Tuning a minibinder against a bacterial ferritin/DPS protein

The target is a bacterial ferritin/DPS domain-containing protein, and the binder is an 87-residue helical minibinder.

Target sequence: MTRTTELNKLVANLTVLYTKLHSFHWYVTGRSFYTLHEVFENYYNYTTESLDEVAERLLAIGGRPVSTLKGALEIATIKEATEKETTKEMVAAVFHDFELLINDLTHLMGVAEDEGDQGTSDLALGLKTQLEKNVWMLRSYLAD

Starting binder: GLKYFTEEEKEEVKRKAKELGVTEQEAVNYSLIVALLLENGKDREELFEKFKENYNLSDEQVKHIFDIADMMLEKFEEEEKKLKANQ

Folding the sequences together gives this model.
């Protein structure tokens, strides 16, 4: 796989995740409404910031980021919201999507290093590190 | 995260963030995580130590984050009570 292919996969996945997190932000209910409402908002803000960084890196190295919803859905491996998730299912879905992104970012680091692109590898490491912190919180929420 | 805070409370959060050596937004984000986990029955002392280790923070930094989280939880409870009083 090439670094441009992996970056574009990230663009697609972050595009889908952004919309998914809005769905969860709007529809979350229950005891933790106020906290989770804001947690999902913080996450979609981080997601769109990350999306822009990844897309701009892809442009900088001569690639073409996917920029349509249809195009993103064709590439993405993150599944859309169903609009029927319970609150716990919402958090579990985000946890699994963040783990998917961490795995993809780890793979991108390897591919970027093999291609001599330390700039892309450094970007991937920064995004991965932040997601690992978020995953810890989500895992803690889901655990008994 | 500070939507329901008075201006005085917002200034207190700014002071705590400055003492932490982080941005106001970072302090709010950390505190929201703590509030969520405490709200869901996680042990406070265990959470304090794990939060410190996982974010590589000092006791004082984590204490400030937990203080802000306690303020958030109080405000969220006040908002819930207002809604119930109006039903």
């Amino acid at each position: 796989m090439t670094r441009t292919t992996e970056l574009n996969k990230l663009v697609a996945n972050l595009t889908v995740l952004y919309t998914k997190l809005h769905s969860f932000h709007w529809y979350v209910t229950g005891r933790s409404f106020y906290t989770l409402h804001e947690v999902f908002e913080n996450y979609y803000n981080y997601t769109t910031e990350s999306l822009d960084e990844v897309a701009e890196r892809l442009l900088a190295i001569g690639g073409r980021p996917v920029s349509t919803l249809k195009g993103a859905l064709e590439i993405a491996t993150i599944k859309e919201a169903t609009e029927k998730e319970t609150t716990k299912e919402m958090v579990a879905a985000v946890f699994h999507d963040f783990e998917l992104l961490i795995n993809d970012l780890t793979h991108l680091m390897g591919v970027a290093e093999d291609e001599g692109d330390q700039g892309t590898s450094d970007l991937a490491l920064g995004l991965k590190t932040q997601l690992e912190k978020n995953v810890w919180m989500l895992r803690s929420y889901l655990a008994d | 995260g500070l939507k329901y805070f008075t201006e005085e409370e917002k200034e207190e959060v700014k002071r705590k963030a400055k003492e932490l050596g982080v941005t106001e937004q970072e302090a709010v984000n950390y505190s929201l995580i703590v509030a969520l986990l405490l709200e869901n029955g996680k042990d406070r002392e265990e959470l304090f130590e794990k939060f410190k280790e996982n974010y590589n923070l000092s006791d004082e930094q984590v204490k400030h984050i937990f203080d802000i989280a306690d303020m958030m939880l109080e405000k969220f409870e006040e908002e819930e009570k207002k809604l119930k009083a109006n039903q």

The site is mostly helical and joins two stretches of the target. One carries Ser32, Tyr34, Thr35, Glu38 and Asn42, the other Lys133, Trp136, Met137, Ser140 and Tyr141. All structures and effects on binding here are computed predictions, not measurements.

Each trial is compared with the parent, the best design so far. Swapped residues belong to the binder, and the partners they touch belong to the target.

Trial 1. Binder Tyr55 rests against target Lys133 and Trp136. Would Y55L help or hurt the interaction? Result: It is predicted to help, and this variant becomes the parent. Leucine keeps both partners, while binder Tyr30 and Phe51 gain contact with target Met137. The smaller side chain may let its neighbours settle closer.

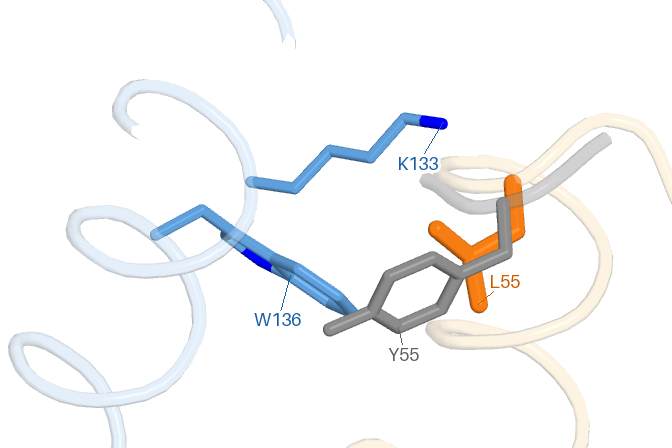
Y55L beside target Lys133 and Trp136, with the old side chain gray, the new one orange and target residues blue. The close-ups each come from a single predicted structure, whose polar contacts are dashed; some don't hold up in repeat predictions, and the text doesn't count them.

Trial 2. Binder Phe76, on helix 4, lies against target Tyr34, Thr35 and Glu38. Does F76Y favour binding or disfavour it? Result: The prediction favours it, and the swap is carried forward. Tyrosine touches Tyr34 and Thr35, and binder Leu32 regains Thr35. A hydroxyl may suit this partly polar patch, though it shows no hydrogen bond to the target here.

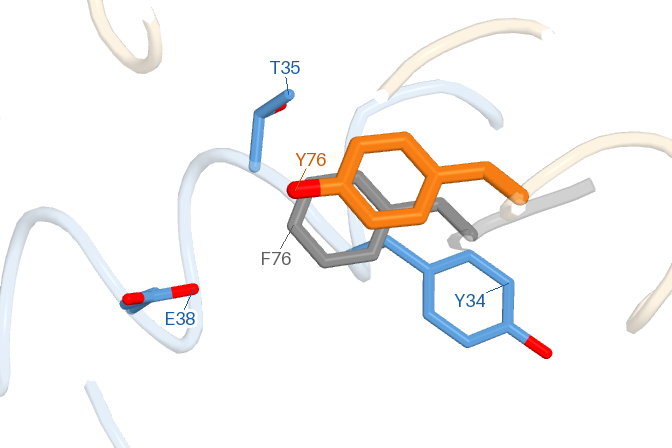
F76Y with target Tyr34, Thr35 and Glu38.

Trial 3. Binder Asn40 hydrogen-bonds to target Ser32 and touches Tyr141. If we make N40D, do we lose affinity? Result: Yes, predicted affinity falls, so the parent stays. Aspartate keeps Tyr141 but loses the Ser32 bond, and binder Lys42 releases the backbone of target Ser140. The spot probably prefers a neutral amide, which can donate a hydrogen bond.

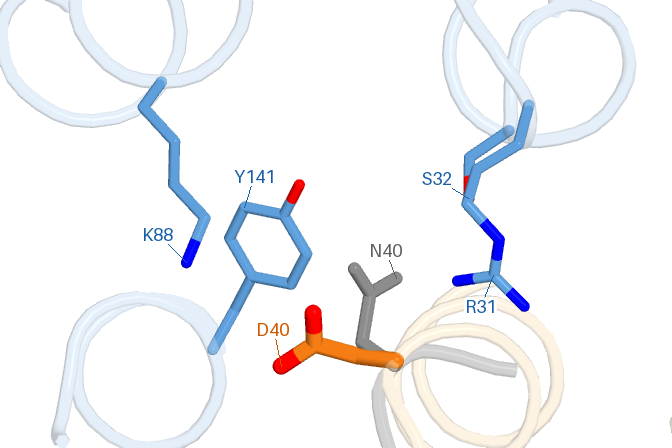
N40D with target Arg31, Ser32, Lys88 and Tyr141.

Trial 4. Binder Leu83 only grazes target Tyr34. What should we expect of L83R? Result: Binding is predicted to be comparable, and the parent stays. Arginine finds no lasting partner, suggesting that this end of helix 4 contributes little.

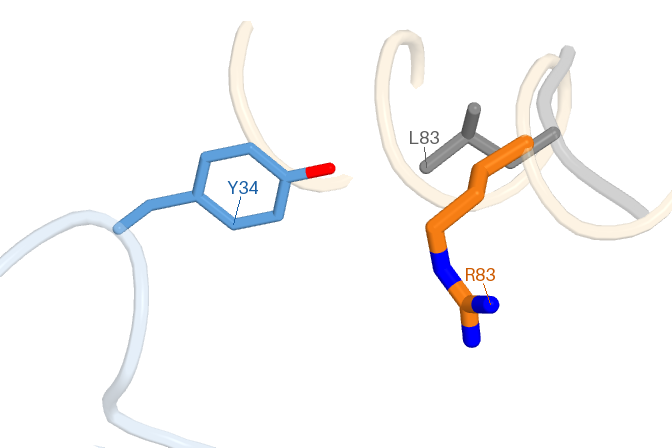
L83R with target Tyr34.

Trial 5. Binder Leu37, on helix 2, sits against target Ser140 and Tyr141. Would L37F help or hurt? Result: It hurts modelled binding badly and is dropped. Phenylalanine adds target Met137, and binder Tyr76 bonds to Glu38, but binder Leu32 loses Thr35 and binder Lys42 loses Tyr141. The ring may be too bulky, shifting the helix despite its extra reach.

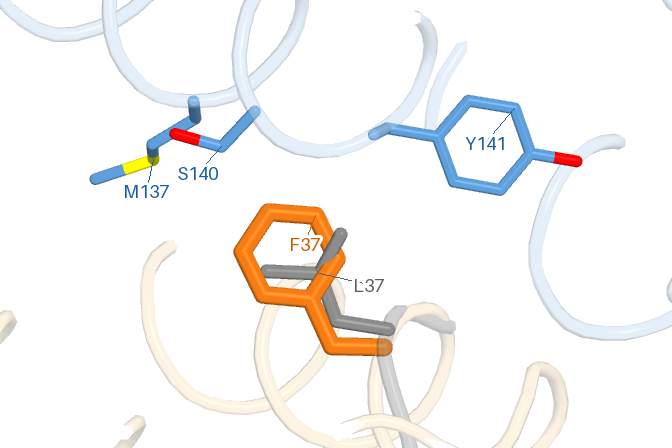
L37F with target Met137, Ser140 and Tyr141.

Trial 6. Binder Leu32 covers target Thr35, Glu38 and Val39. Does L32A favour binding or disfavour it? Result: Neither, the prediction suggests, so the parent stays. Alanine reaches only Glu38, but binder Asn29 gains packing against target Asn42, and binder Phe51 against Met137. These gains may offset the loss.

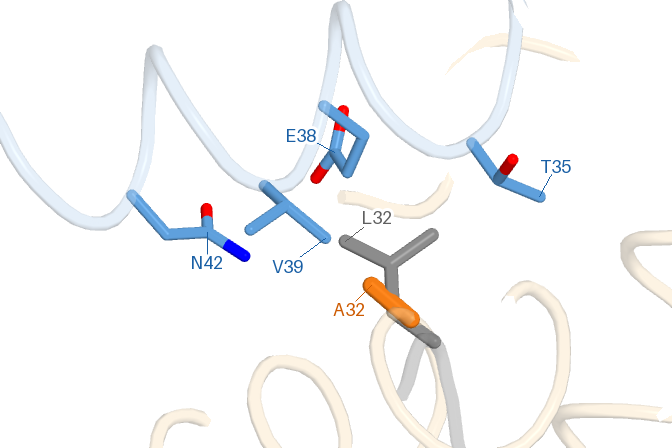
L32A with target Thr35, Glu38, Val39 and Asn42.

Trial 7. Binder Asn29 hydrogen-bonds to target Asn42, Tyr76 touches Tyr34 and Thr35, and Glu80 touches Tyr34. Do we lose affinity with N29E+Y76L+E80M? Result: Yes, computed affinity falls sharply, and the parent stays. The binder docks differently, with Glu29 bonding to target Ser32 and Tyr141, Leu76 on Lys133 and Trp136, and Met80 on Lys133. The swaps probably undermine the original placement, but none can be blamed alone.

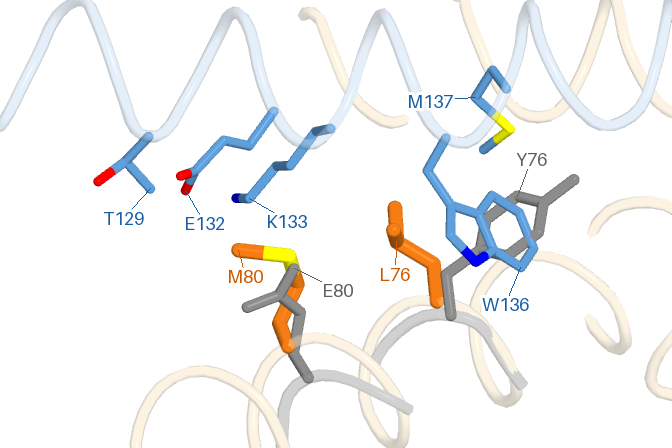
Y76L+E80M, with the old binder laid onto the new pose, beside target Thr129, Glu132, Lys133, Trp136 and Met137.

Trial 8. Binder Leu2 and Lys14 have no stable partners, while Ile33 meets target Val39 and Met137. How should L2F+K14L+I33M compare with the parent? Result: Predicted binding improves, and all three swaps are carried forward. Met33 keeps Met137, and Leu14 stays off the interface. The backbones of binder Phe2 and Lys3 replace that of Gly1 in bonding to target Glu38. Binder Val28 now meets Asn42, and binder Asn29 bonds to Asn134. A better seated N-terminal loop and helix 2 could explain the gain, though no swap is isolated.

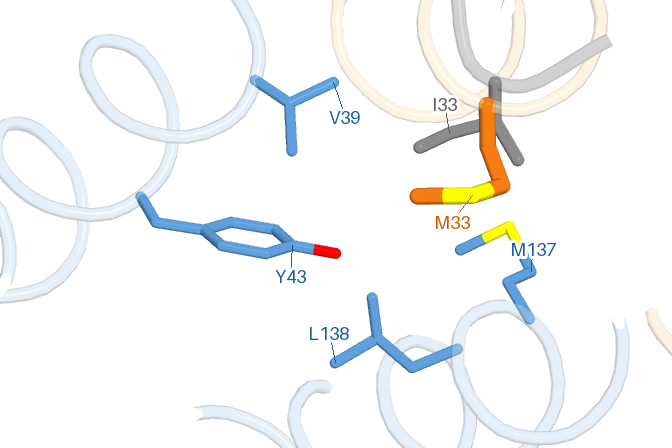
I33M with target Val39, Tyr43, Met137 and Leu138.

Trial 9. Binder Asn29 bonds to target Asn42 and Asn134, Met33 touches Met137, and Tyr76, beside Tyr34 and Thr35, now hydrogen-bonds to Glu38. Would N29L+M33I+Y76F help or hurt? Result: It is predicted to hurt, so the parent stays. Leu29 meets target Asn42, Tyr43 and Met137, and Ile33 adds Val39, but the hydrogen bonds from positions 29 and 76 vanish, as do those from binder Phe2 and Lys3. Added nonpolar contact apparently fails to replace them.

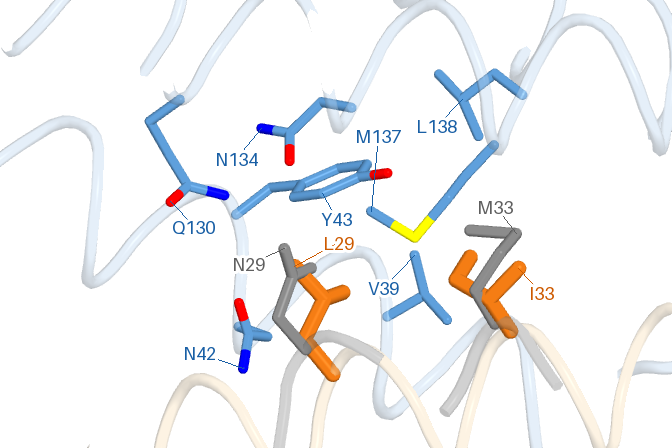
N29L+M33I with target Val39, Asn42, Tyr43, Gln130, Asn134, Met137 and Leu138.

Trial 10. Binder Lys3 leans on target Glu38 and bonds to it through the backbone. Does K3R favour binding or disfavour it? Result: Neither, as modelled, and the parent stays. Arginine keeps that bond and adds a salt bridge to target Glu41, while binder Phe2 loses its Glu38 bond. The changes may cancel.

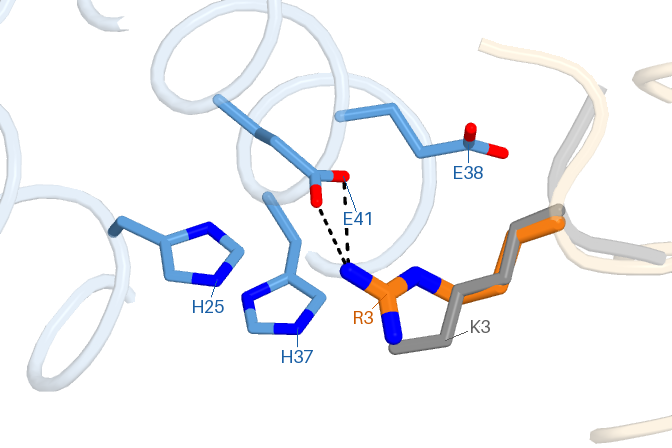
K3R with target His25, His37, Glu38 and Glu41.

Trial 11. Binder Gln25 skims target Gln130, Asn54 touches Trp136, and Glu39 meets Ser32 while bonding to Thr35 and, through its backbone, Arg31. Does Q25N+E39S+N54L cost affinity? Result: Yes, expected affinity drops steeply, and the parent stays. Leu54 keeps Trp136, Asn25 has no steady partner, and Ser39 hardly reaches Ser32 or Thr35. Binder Phe2 and Lys3 also release Glu38. Serine may be too short, although the other swaps could contribute.

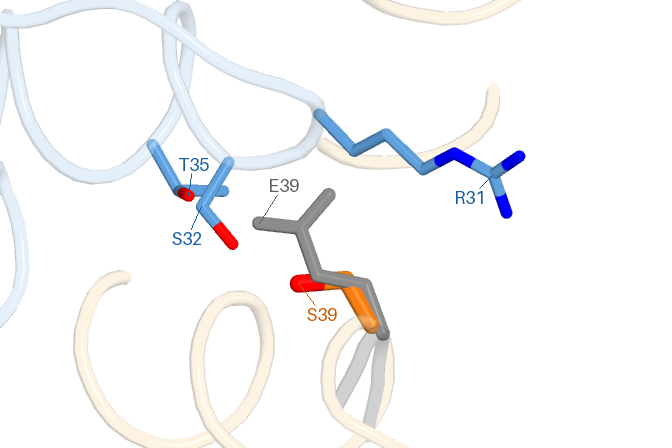
E39S with target Arg31, Ser32 and Thr35.

Trial 12. Binder Lys42 bonds to the backbone of target Ser140, Lys50 lies on Trp136, and Tyr76 bonds to Glu38. What should we expect of K42M+K50Q+Y76F? Result: Predicted binding is greatly impaired, and the parent stays. Met42 only brushes target Asp144, and Gln50 scarcely meets Trp136 or Ser140. Phe76 stays packed but cannot bond to Glu38, which binder Phe2 and Lys3 also release. Losing polar anchors on both sides of the site is a plausible cause.

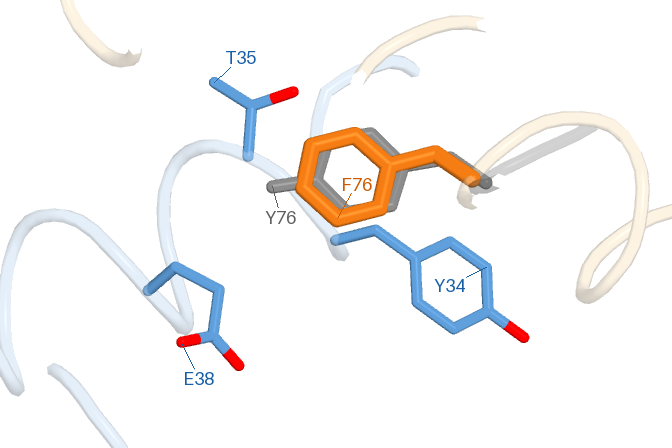
Y76F with target Tyr34, Thr35 and Glu38.

Trial 13. Binder Phe2 bonds to target Glu38 through its backbone. Would F2R help or hurt? Result: It is predicted to hurt a great deal and is dropped. Despite its opposite charge, arginine only grazes Glu38. Binder Lys3 loses its Glu38 bond, and binder Val28 and Glu39 slip off Asn42 and Ser32, respectively. Phenylalanine may help position the loop, though its target contacts do not show how.

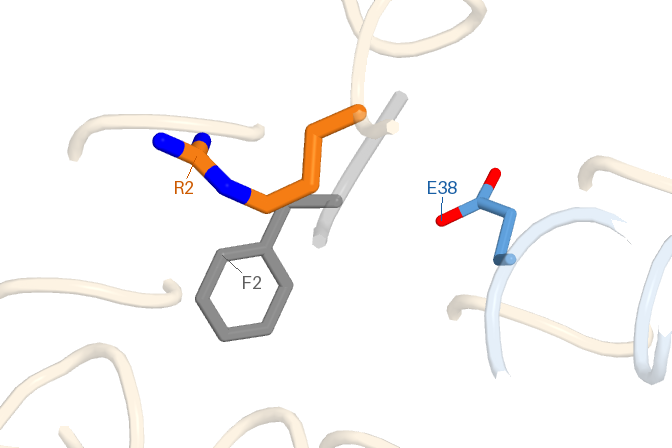
F2R with target Glu38.

Trial 14. Binder Phe51, on helix 3, presses against target Trp136 and Met137. Does F51W favour binding or disfavour it? Result: Neither, by this prediction, so the parent stays. Tryptophan keeps both partners, though binder Asn40 loses touch with target Tyr141. There seems to be room for either ring.

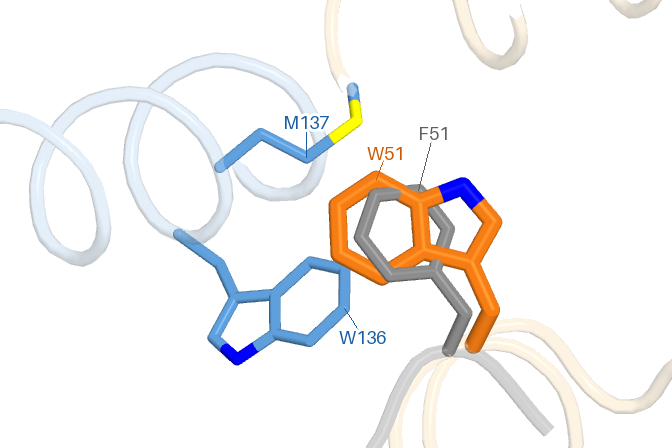
F51W with target Trp136 and Met137.

Trial 15. Binder Gly1 skims target Glu38, Leu32 covers Glu38, Val39 and Asn42, and Asn40 bonds to Ser32 beside Tyr141. If we make G1Y+L32F+N40Q, do we lose affinity? Result: Yes, predicted affinity falls heavily, and the parent stays. Tyr1 and Phe32 keep the old partners, but Gln40 trades Ser32 for the backbone of target Tyr141. As with N40D, losing Ser32 may matter, although the added rings could share the blame.

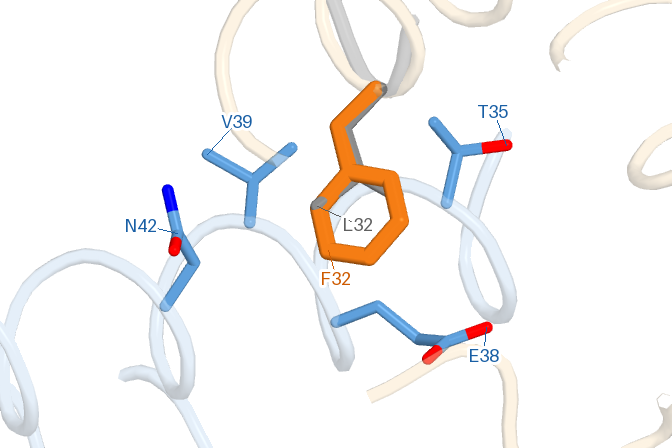
L32F with target Thr35, Glu38, Val39 and Asn42.

Trial 16. Binder Met33 touches target Met137, Leu37 meets Ser140 and Tyr141, and Leu83 grazes Tyr34. How should M33I+L37H+L83P compare with the parent? Result: Computed binding is much weaker, and the parent stays. Ile33 adds target Val39, His37 keeps leucine's partners, and Pro83 has none, while binder Asn40 loses its Ser32 bond. A polar ring at 37 may disturb that bond, and proline may fray helix 4, but the effects cannot be separated.

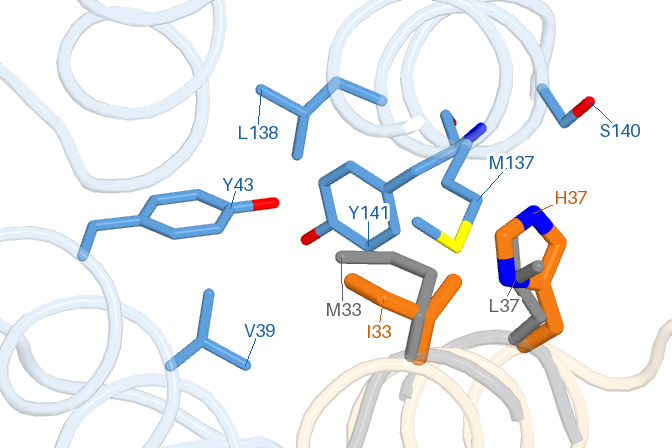
M33I+L37H with target Val39, Tyr43, Met137, Leu138, Ser140 and Tyr141.

Trial 17. Binder Lys50 lies along target Trp136. Would K50A help or hurt? Result: Neither, really, in the prediction, and the parent stays. Alanine still reaches Trp136, so lysine's length and charge appear dispensable.

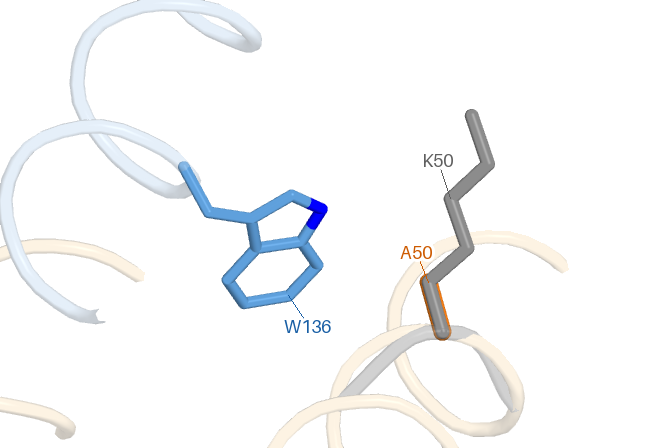
K50A with target Trp136.

Trial 18. Binder Tyr76 spans target Tyr34, Thr35 and Glu38, hydrogen-bonding to the last. Does Y76I favour binding or disfavour it? Result: The prediction disfavours it, and the parent stays. Isoleucine reaches only Tyr34, and the binder loop's hold on Glu38 shifts from Phe2 and Lys3 back to Gly1. A short, branched side chain probably cannot bridge this patch as tyrosine does.

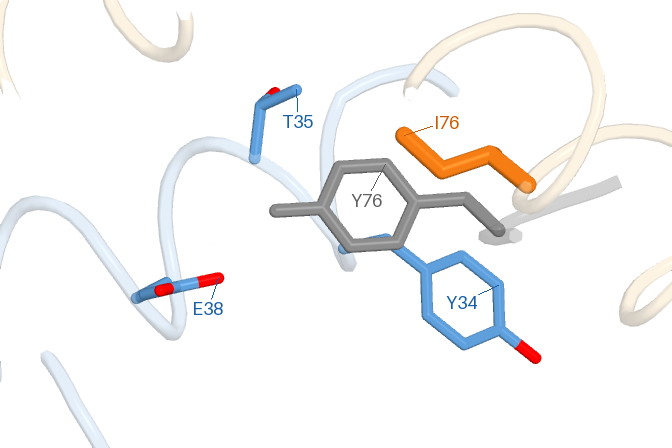
Y76I with target Tyr34, Thr35 and Glu38.

Trial 19. Binder Leu36 nestles among target Thr35, Leu36 and Tyr141, while binder Leu73 skims Thr35 and Glu79 touches Tyr34. Do we lose affinity with L36Y+L73Y+E79S? Result: Yes, modelled affinity falls sharply, and the parent stays. Tyr36 adds target Ser32 and a hydrogen bond to Tyr141, Tyr73 only brushes Tyr34, and Ser79 loses contact. Binder Gly1 gains bonds to Tyr34 and Glu38, but binder Lys3 loses its bond to Glu38, and Asn29 its bond to Asn134. Crowding at position 36 is one possible cause, untested on its own.

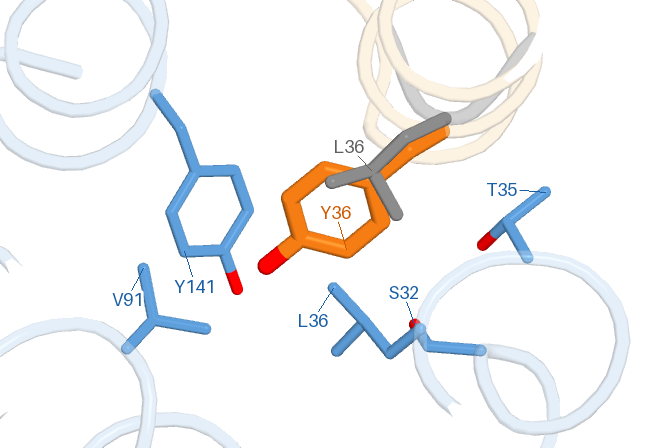
L36Y with target Ser32, Thr35, Leu36, Val91 and Tyr141.

The best design overall comes from trial 8. It carries L2F+K14L+I33M+Y55L+F76Y and is predicted to bind far better than the start, with a confidently modelled interface.

Final binder: GFKYFTEEEKEEVLRKAKELGVTEQEAVNYSLMVALLLENGKDREELFEKFKENLNLSDEQVKHIFDIADMMLEKYEEEEKKLKANQ

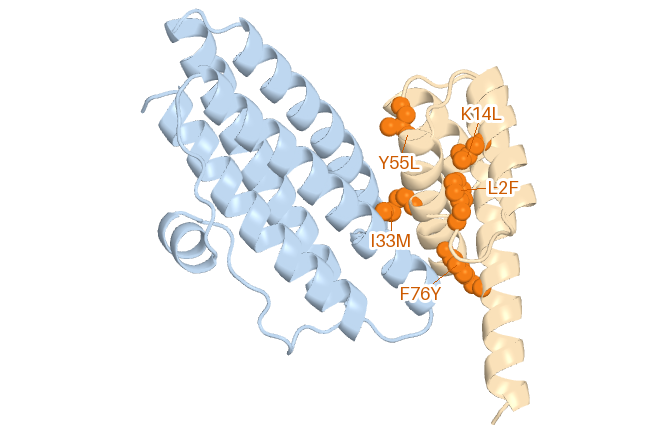
The final complex, with the target pale blue, the binder pale orange and side chains that differ from the start as orange spheres.

The predictions favour a binder whose helix 2 lays nonpolar, non-aromatic side chains over target Met137 and Tyr141: Met33, Leu36 and Leu37, with the clearest evidence at 37. Beside target Trp136, they prefer leucine to tyrosine at binder position 55 and accept phenylalanine or tryptophan at 51. Against target Tyr34, Thr35 and Glu38, they favour tyrosine at 76.

Around this core, they favour keeping the polar links: binder Asn40 to target Ser32, and a Phe2-bearing loop to target Glu38. Combined swaps also point, less firmly, to binder Asn29, Glu39 and Lys42. Alanine at 32 or 50 and arginine at 3 or 83 are each tolerated. The predictions argue against a ring at 37, an acid at 40, arginine at 2, isoleucine at 76, and trading hydrogen bonds for extra nonpolar contact.